Interviewer: A phenylalanine on a loop lies at the heart of this site. The target is a TfoX/Sxy family transcriptional regulator of competence genes from Pseudomonadota, and the binder is a nanobody.

The target sequence is: MSVVSARELALDFAERIKTLGAISVSRFFGGAGLVVAGVQFGFVMKGSLYLRVNDKTRPNFEALGAAPFTYAGRTDKVTVATYYEAPCDVVDDPDELGRWANEAHCAALAARQRSRSAKRG

The starting nanobody is: QVQLQESGGGLVQAGGSLRLSCAASGTTSRISDMGWYRQAPGKERELVAGINTIGTALYADSVKSRFTISRDNAKNTVYLQMNSLKPEDTAVYYCAAWDKYSDTPSYWGQGTQVTVSS

Co-folded model of the target and the binder:
Amino acid sequence: MSVVSARELALDFAERIKTLGAISVSRFFGGAGLVVAGVQFGFVMKGSLYLRVNDKTRPNFEALGAAPFTYAGRTDKVTVATYYEAPCDVVDDPDELGRWANEAHCAALAARQRSRSAKRG
Amino acid sequence: QVQLQESGGGLVQAGGSLRLSCAASGTTSRISDMGWYRQAPGKERELVAGINTIGTALYADSVKSRFTISRDNAKNTVYLQMNSLKPEDTAVYYCAAWDKYSDTPSYWGQGTQVTVSS
Repeated sequence: MSVVSARELALDFAERIKTLGAISVSRFFGGAGLVVAGVQFGFVMKGSLYLRVNDKTRPNFEALGAAPFTYAGRTDKVTVATYYEAPCDVVDDPDELGRWANEAHCAALAARQRSRSAKRG
Repeated sequence: QVQLQESGGGLVQAGGSLRLSCAASGTTSRISDMGWYRQAPGKERELVAGINTIGTALYADSVKSRFTISRDNAKNTVYLQMNSLKPEDTAVYYCAAWDKYSDTPSYWGQGTQVTVSS
């Protein structure tokens, strides 16, 4: 039996998400990033889809019991609360997946603008 | 093999800024992601920030909005701009690189000390 790779699963999500135009897949820390026009809005790691969040969208993830991405070292976990696991109900519903992915892309764009302003300032 | 060399550490007052650099050499075509970890006295080494080849960054919550990671692929160099430094940021900062076939860091620098005085 073969295990579906992060890249293969990310390509499957890229095909299923219809709201963002062309989605490309990149390497991302042993997983696979989902990218539109050079902006990553999510990634796949260890069989799960993670989506970029902001303060407005994070409560929607939490209301469905989703948790932030945690990067585990050998002894400690580091929480990365800018990405949350997509809830199963969202992943299984094509219309919801498209909507939440679009919100993730908006969140990623906004975060990139803030980062560029801070670097220049 | 890949070698990583950090620079830019030092002593700074709280509220100040530092910029760390890490240059990779050797078989750099093996490198995918790069990033920074830190280790404070008596604590475990923890991820601070990472960046992939297309510039997508990932930050620990403790440093988001204060630190910015960036990367120059042509120079095989990663940078960490650290603003609004706090005494709790005091640590040895380690550059890390992922081999393109690995889920965890494969290469480590020797570290650079950052000390933030109050």

How do they meet?

Designer: All structures and binding outcomes here are predictions, with no experiment behind them. Numbering is sequential along each chain, with no antibody scheme. That phenylalanine is target Phe29, met by binder Asp33, Leu58 and Trp98. Beside it, target Phe28 faces the nanobody's CDR2 loop, while target Arg27 touches all three CDRs. The binder's framework reaches target Tyr71, Thr75 and Thr79.

Interviewer: The start is our first reference. Do the binder mutations N52G and W98L help or harm binding?

Designer: They harm predicted binding greatly. In the reference, CDR2's Asn52 hydrogen-bonds to the backbone of target Arg27, and CDR3's Trp98 rests against target Phe29. With both side chains reduced, no reliable pose emerges, and neither can be blamed alone.

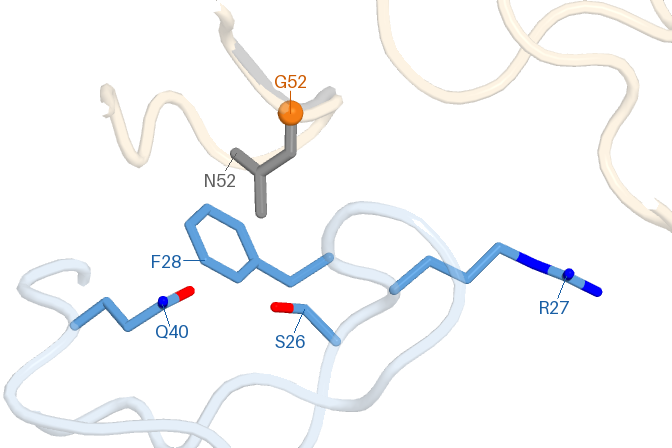
N52G overlaid on the earlier pose near target Arg27 and Phe28, with the old side chain gray, the new orange and the target's residues blue. These views use one predicted model apiece and draw its polar contacts as dashes; the text follows the consensus of the predictions, so the two can differ.

Interviewer: Do N52S and L58T improve recognition of the target?

Designer: No, predicted recognition is far worse, and the binder cannot be placed with confidence. CDR2's Leu58 covers target Phe28, Phe29 and Val80 in the reference. A small polar threonine may suit that greasy patch poorly, though Asn52 changes too.

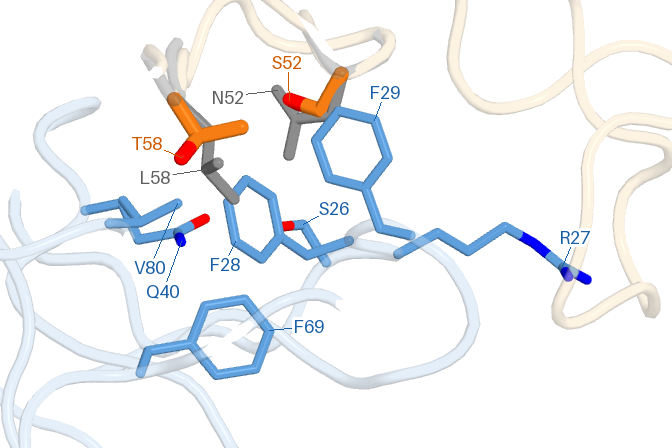
N52S and L58T overlaid on the earlier pose near target Arg27, Phe28, Phe29 and Val80.

Interviewer: How does S29F with T104G rank against the reference?

Designer: Above it in predicted binding, so this becomes the reference. Binder position 29, in CDR1, makes no lasting contact before or after. In CDR3, Gly104 grazes target Tyr71, where threonine had no steady partner. Binder Asp103 trades contact with target Gly30 for a backbone hydrogen bond to Tyr71, and binder Lys100 settles against target Arg27. Glycine may let the loop adjust.

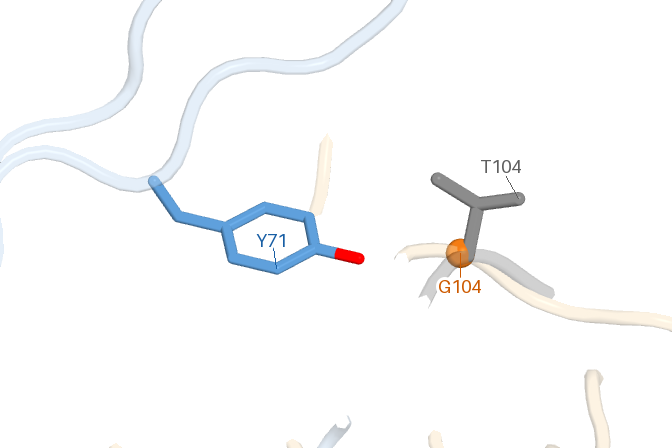
T104G beside target Tyr71.

Interviewer: I31V and T53F: keep or toss?

Designer: Toss; predicted binding worsens. CDR1 position 31 retains its backbone hydrogen bond to target Arg27. In CDR2, Phe53 lies against target Ser26 and Arg27, where threonine only brushed Arg27, but binder Ile54 loses target Val35. The added bulk may displace the loop.

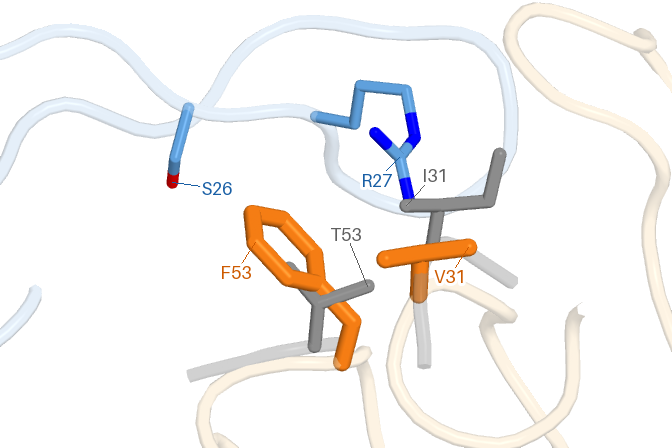
T53F and I31V beside target Ser26 and Arg27.

Interviewer: Tell me plainly whether L58I with W98I helps or harms.

Designer: It harms modelled binding severely. Ile58 retains leucine's partners and adds target Tyr83, and Ile98 still meets target Phe29. Binder Asp103 loses its bond to target Tyr71, but the contacts hardly explain so large a drop.

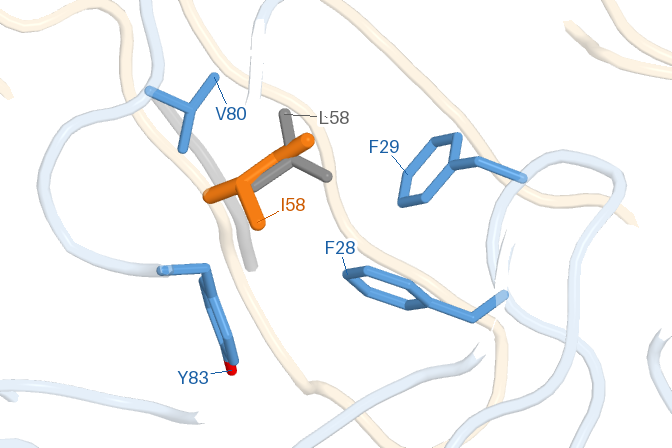
L58I among target Phe28, Phe29, Val80 and Tyr83.

Interviewer: Do T56L and S102A confer better recognition?

Designer: No, computed recognition is much worse, and the pose changes. CDR2's Thr56 sits against target Phe28 and Gln40, whereas Leu56 lands on target Met45, Phe69 and Tyr71. CDR3 position 102 shifts its light touch from target Phe29 and Gly30 to Arg27. Leucine may fit the original, partly polar spot badly.

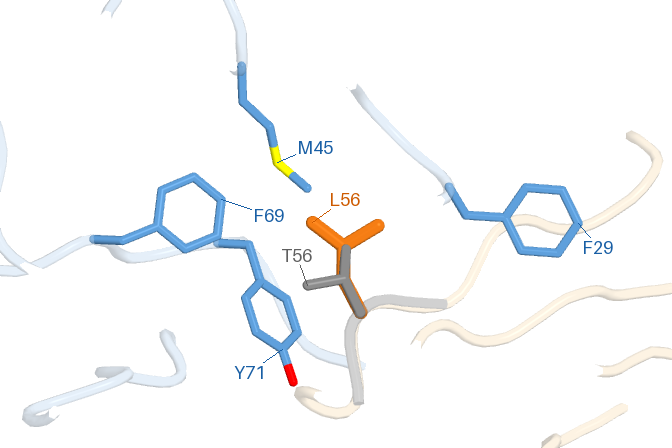
T56L near target Met45, Phe69 and Tyr71, with the old binder overlaid on the new pose.

Interviewer: Where does G50P with K100Q rank?

Designer: Far below the reference in the predictions, with no dependable pose. Proline could distort CDR2 where Gly50 skims target Phe29, while glutamine alters a CDR3 contact with target Arg27. This round cannot separate the two.

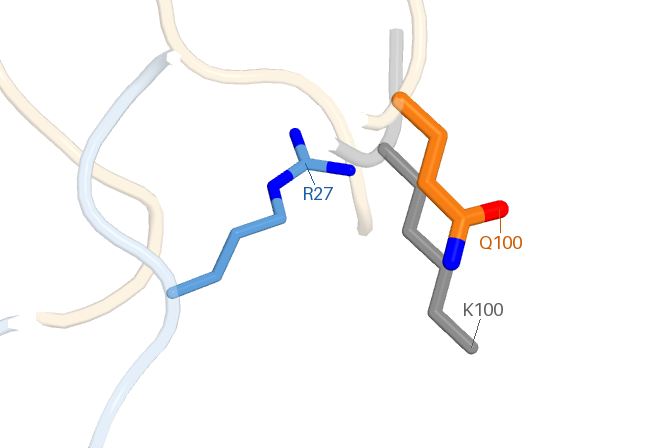
K100Q beside target Arg27.

Interviewer: D33Y and K100R: keep or toss?

Designer: Toss; expected binding falls steeply, and the placement is uncertain. CDR1's Asp33 hydrogen-bonds to the backbone of target Phe29, which bulky tyrosine probably cannot reproduce. Arg100 would also keep a positive charge beside target Arg27.

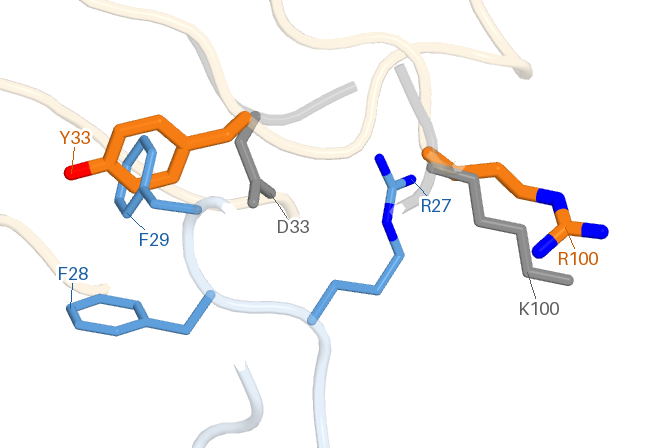
K100R and D33Y overlaid on the earlier pose near target Arg27, Phe28 and Phe29.

Interviewer: Do Y101N and S102G help or harm?

Designer: They help predicted binding, and both enter the reference. Tyr101 leans on target Arg27, while Asn101 has no stable contact. Position 102 goes from brushing target Phe29 and Gly30 to Gly30 alone. The contacts don't explain the gain, though asparagine and glycine both suit turns and might ease CDR3's shape.

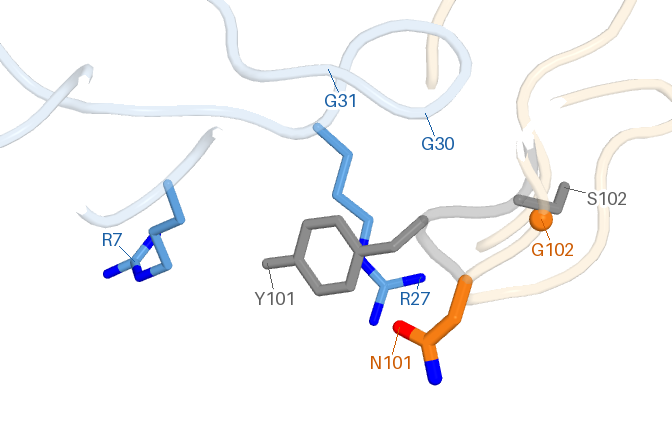
S102G and Y101N near target Arg7, Arg27, Gly30 and Gly31.

Interviewer: Is recognition improved by T56I with Y59N?

Designer: No, it is predicted to be far worse. In CDR2, Ile56 keeps target Gln40 but loses Phe28, and position 59 goes from skimming target Thr79 and Val80 to Val80 alone. Binder Ile54 also leaves target Val35. Binder Lys64 moves away from the like-charged target Arg58, but any relief seems insufficient. Threonine's small size and hydroxyl may matter here.

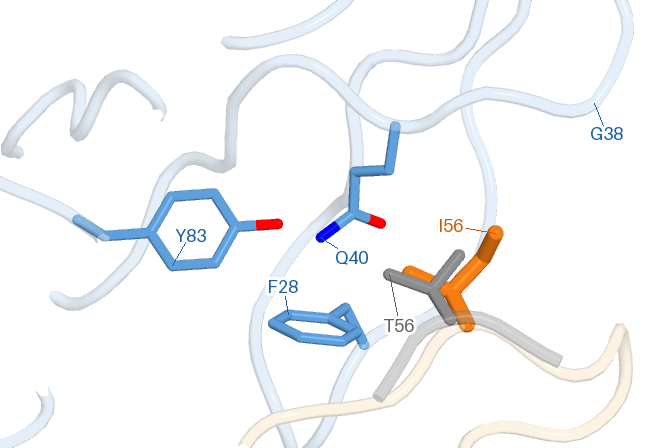
T56I near target Phe28, Gly38, Gln40 and Tyr83.

Interviewer: How should W98R with D103Q be ranked?

Designer: Far below the reference in modelled binding, with no convincing pose. In the reference's CDR3, Trp98 meets target Phe29, and Asp103 lightly touches target Phe29 and Tyr71. Arginine probably substitutes poorly for a broad aromatic surface, although Gln103 may contribute.

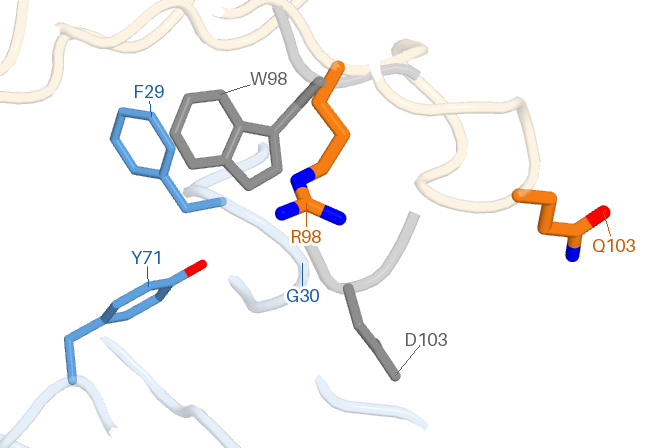
W98R and D103Q overlaid on the earlier pose near target Phe29, Gly30 and Tyr71.

Interviewer: A57L and Y59A: keep or toss, binding-wise?

Designer: Either. Predicted binding is about the same, so the reference stays. In CDR2, Leu57 grazes target Phe28 and Tyr83, where alanine had no regular partner, and binder Leu58 gains target Phe69. Ala59 brushes target Thr79 and Val80 just as tyrosine did, suggesting that the ring is dispensable.

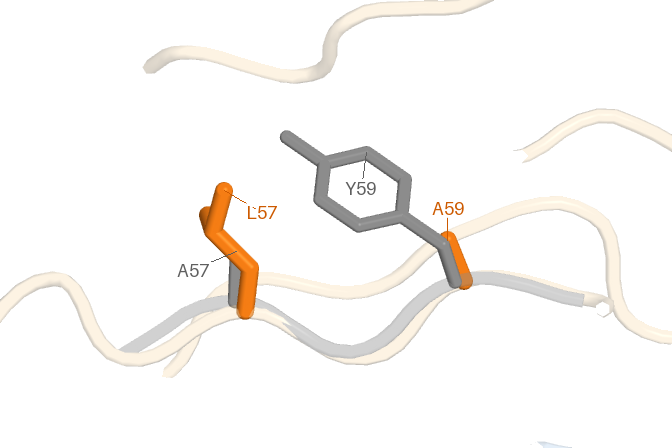
Y59A and A57L, with no target residue near enough to be drawn.

Interviewer: Tell me whether K100E with G104E helps or harms.

Designer: It helps computed binding, and this becomes the reference. Glu100 lies against target Arg27 as lysine did, but now with a complementary charge. Where Gly104 only grazed target Tyr71, Glu104 meets target Gly73 and forms a salt bridge with Arg74. Two acids facing arginines plausibly outweigh binder Glu44 drawing near the like-charged target Asp76, though neither mutation can take the credit alone.

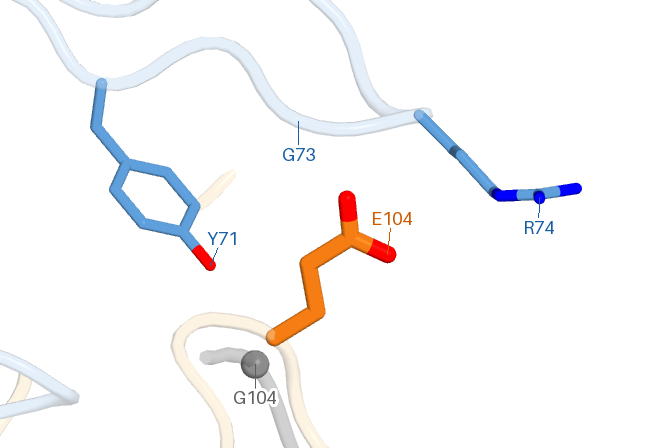
G104E beside target Tyr71, Gly73 and Arg74.

Interviewer: Do N52T and T56I confer improved recognition?

Designer: No, expected recognition drops sharply, and no trustworthy pose appears. In the reference, both CDR2 residues rest on target Phe28, and Asn52 bonds to the backbone of target Arg27. Isoleucine at binder position 56 again accompanies a large loss, though branched Thr52 could also fit poorly.

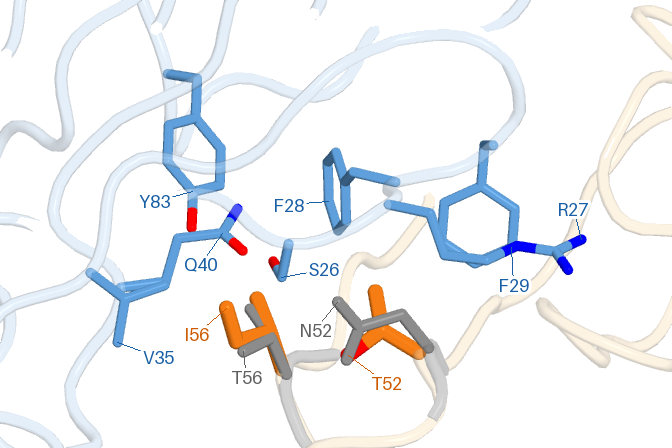
T56I and N52T overlaid on the earlier pose near target Arg27, Phe28 and Gln40.

Interviewer: Where does A57L with W98L stand against the reference?

Designer: Far below it in predicted binding, and the placement is unresolved. The reference's Trp98 covers target Phe29 and makes a backbone hydrogen bond to target Arg27. Since A57L was tolerated in an earlier round, losing tryptophan's large ring system is the likelier cause.

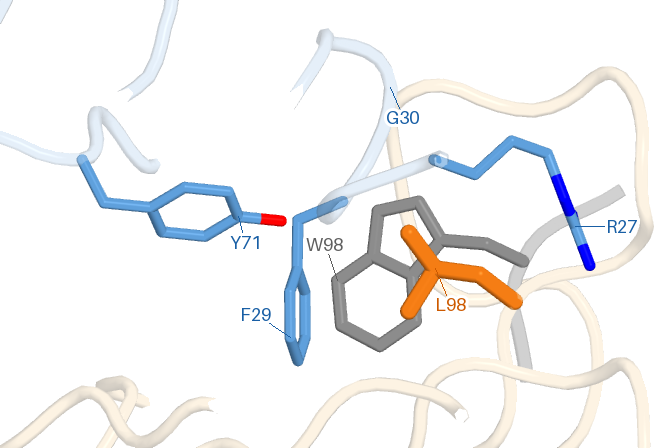
W98L near target Arg27, Phe29, Gly30 and Tyr71.

Interviewer: D33E and N52I: keep or toss?

Designer: Toss; modelled binding is far worse, without a reliable pose. In the reference, Asp33 forms a salt bridge with target Arg27 while bonding to the backbone of target Phe29. Glutamate keeps the charge but may be too long, and isoleucine may crowd the spot Asn52 fills beside target Phe28.

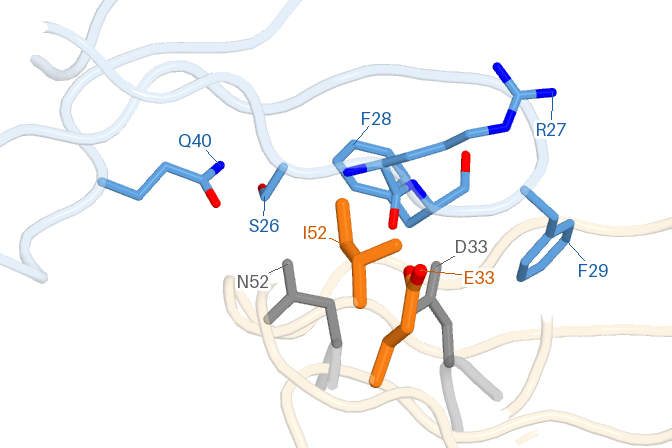
N52I and D33E near target Arg27, Phe28 and Phe29.

Interviewer: Do S32D and Y59A help or harm?

Designer: They harm predicted binding greatly. CDR1's Ser32 only skims target Arg27, whereas Asp32 forms a salt bridge with it, and Ala59 keeps the same light contacts as tyrosine. Binder Ile31 loses its backbone hydrogen bond to that arginine as binder Glu100 gains one. The contacts don't explain the drop, but with binder Asp33 and Glu100 already there, another acid may be too many.

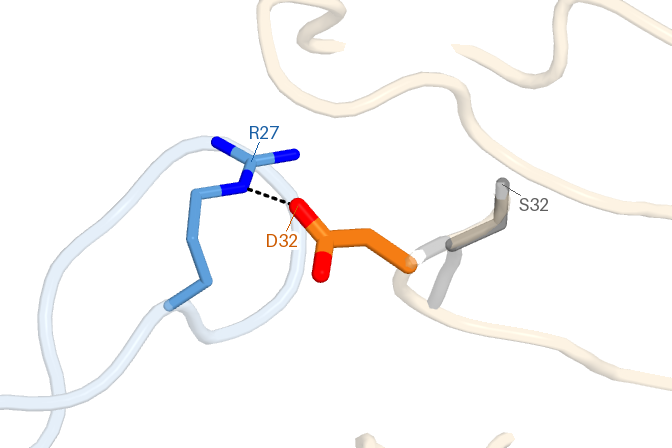
S32D beside target Arg27.

Interviewer: Does N52G with Y59V improve recognition?

Designer: Yes, predicted recognition improves, and both join the reference. Gly52 gives up the bond to target Arg27 and just brushes target Phe28 and Phe29, while Val59 still skims target Thr79 and Val80. Binder Asp33 loses its salt bridge, but binder Thr56 gains a hydrogen bond to target Gln40, binder Leu58 reaches target Tyr83, and binder Glu44 moves away from target Asp76. Glycine may let CDR2 settle closer, though Val59 could contribute. This also points to W98L as the likelier problem in the first round.

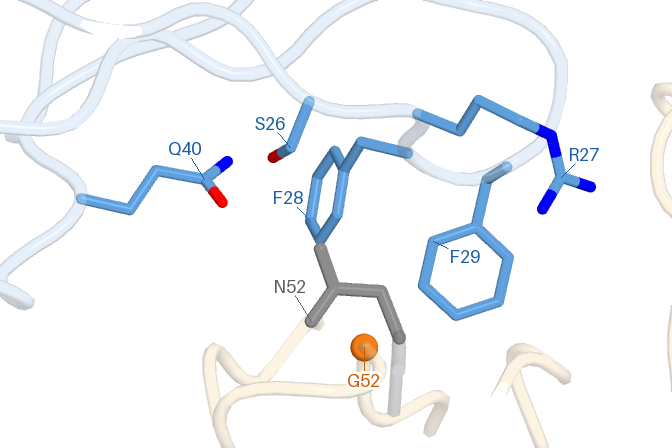
N52G near target Arg27, Phe28, Phe29 and Gln40.

Interviewer: Which design is best overall?

Designer: That one. It carries S29F, N52G, Y59V, K100E, Y101N, S102G and T104E, the last by way of glycine. Its predicted binding is far better than the start's, and its interface is modelled with confidence.

The final sequence is: QVQLQESGGGLVQAGGSLRLSCAASGTTFRISDMGWYRQAPGKERELVAGIGTIGTALVADSVKSRFTISRDNAKNTVYLQMNSLKPEDTAVYYCAAWDENGDEPSYWGQGTQVTVSS

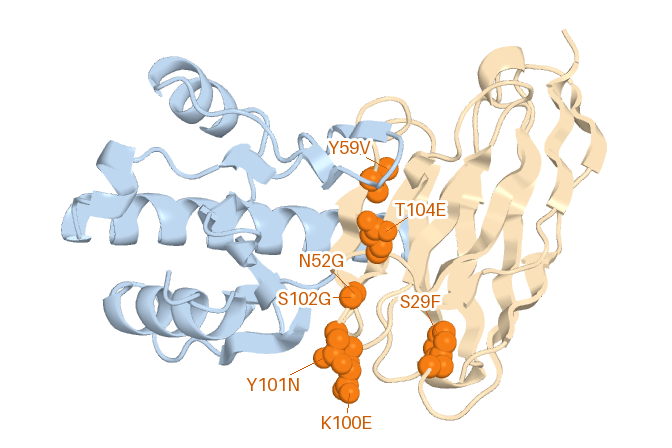
The whole final complex, with the target pale blue, the binder pale orange and the side chains that differ from the start as orange spheres.

Interviewer: What does this target want from a binder?

Designer: The predictions favor a hydrophobic center, with binder Trp98 on target Phe29 and binder Leu58 among target Phe28, Phe29, Phe43, Val80 and Tyr83. Around it they favor short polar side chains: binder Asp33 for the backbone of target Phe29, and binder Thr56 for target Gln40. In the binder's framework, Tyr37 and Leu47 hold target Tyr71, and Asp61 pairs with the backbone of target Thr79.

They also favor glutamates at binder positions 100 and 104, facing target Arg27 and Arg74, and accommodate glycines at 52 and 102. They disfavor replacing binder Trp98, Leu58 or Asp33, putting a larger hydrophobic residue at 56, or adding an acid at 32. Because the mutations come in pairs, each of those preferences remains an inference.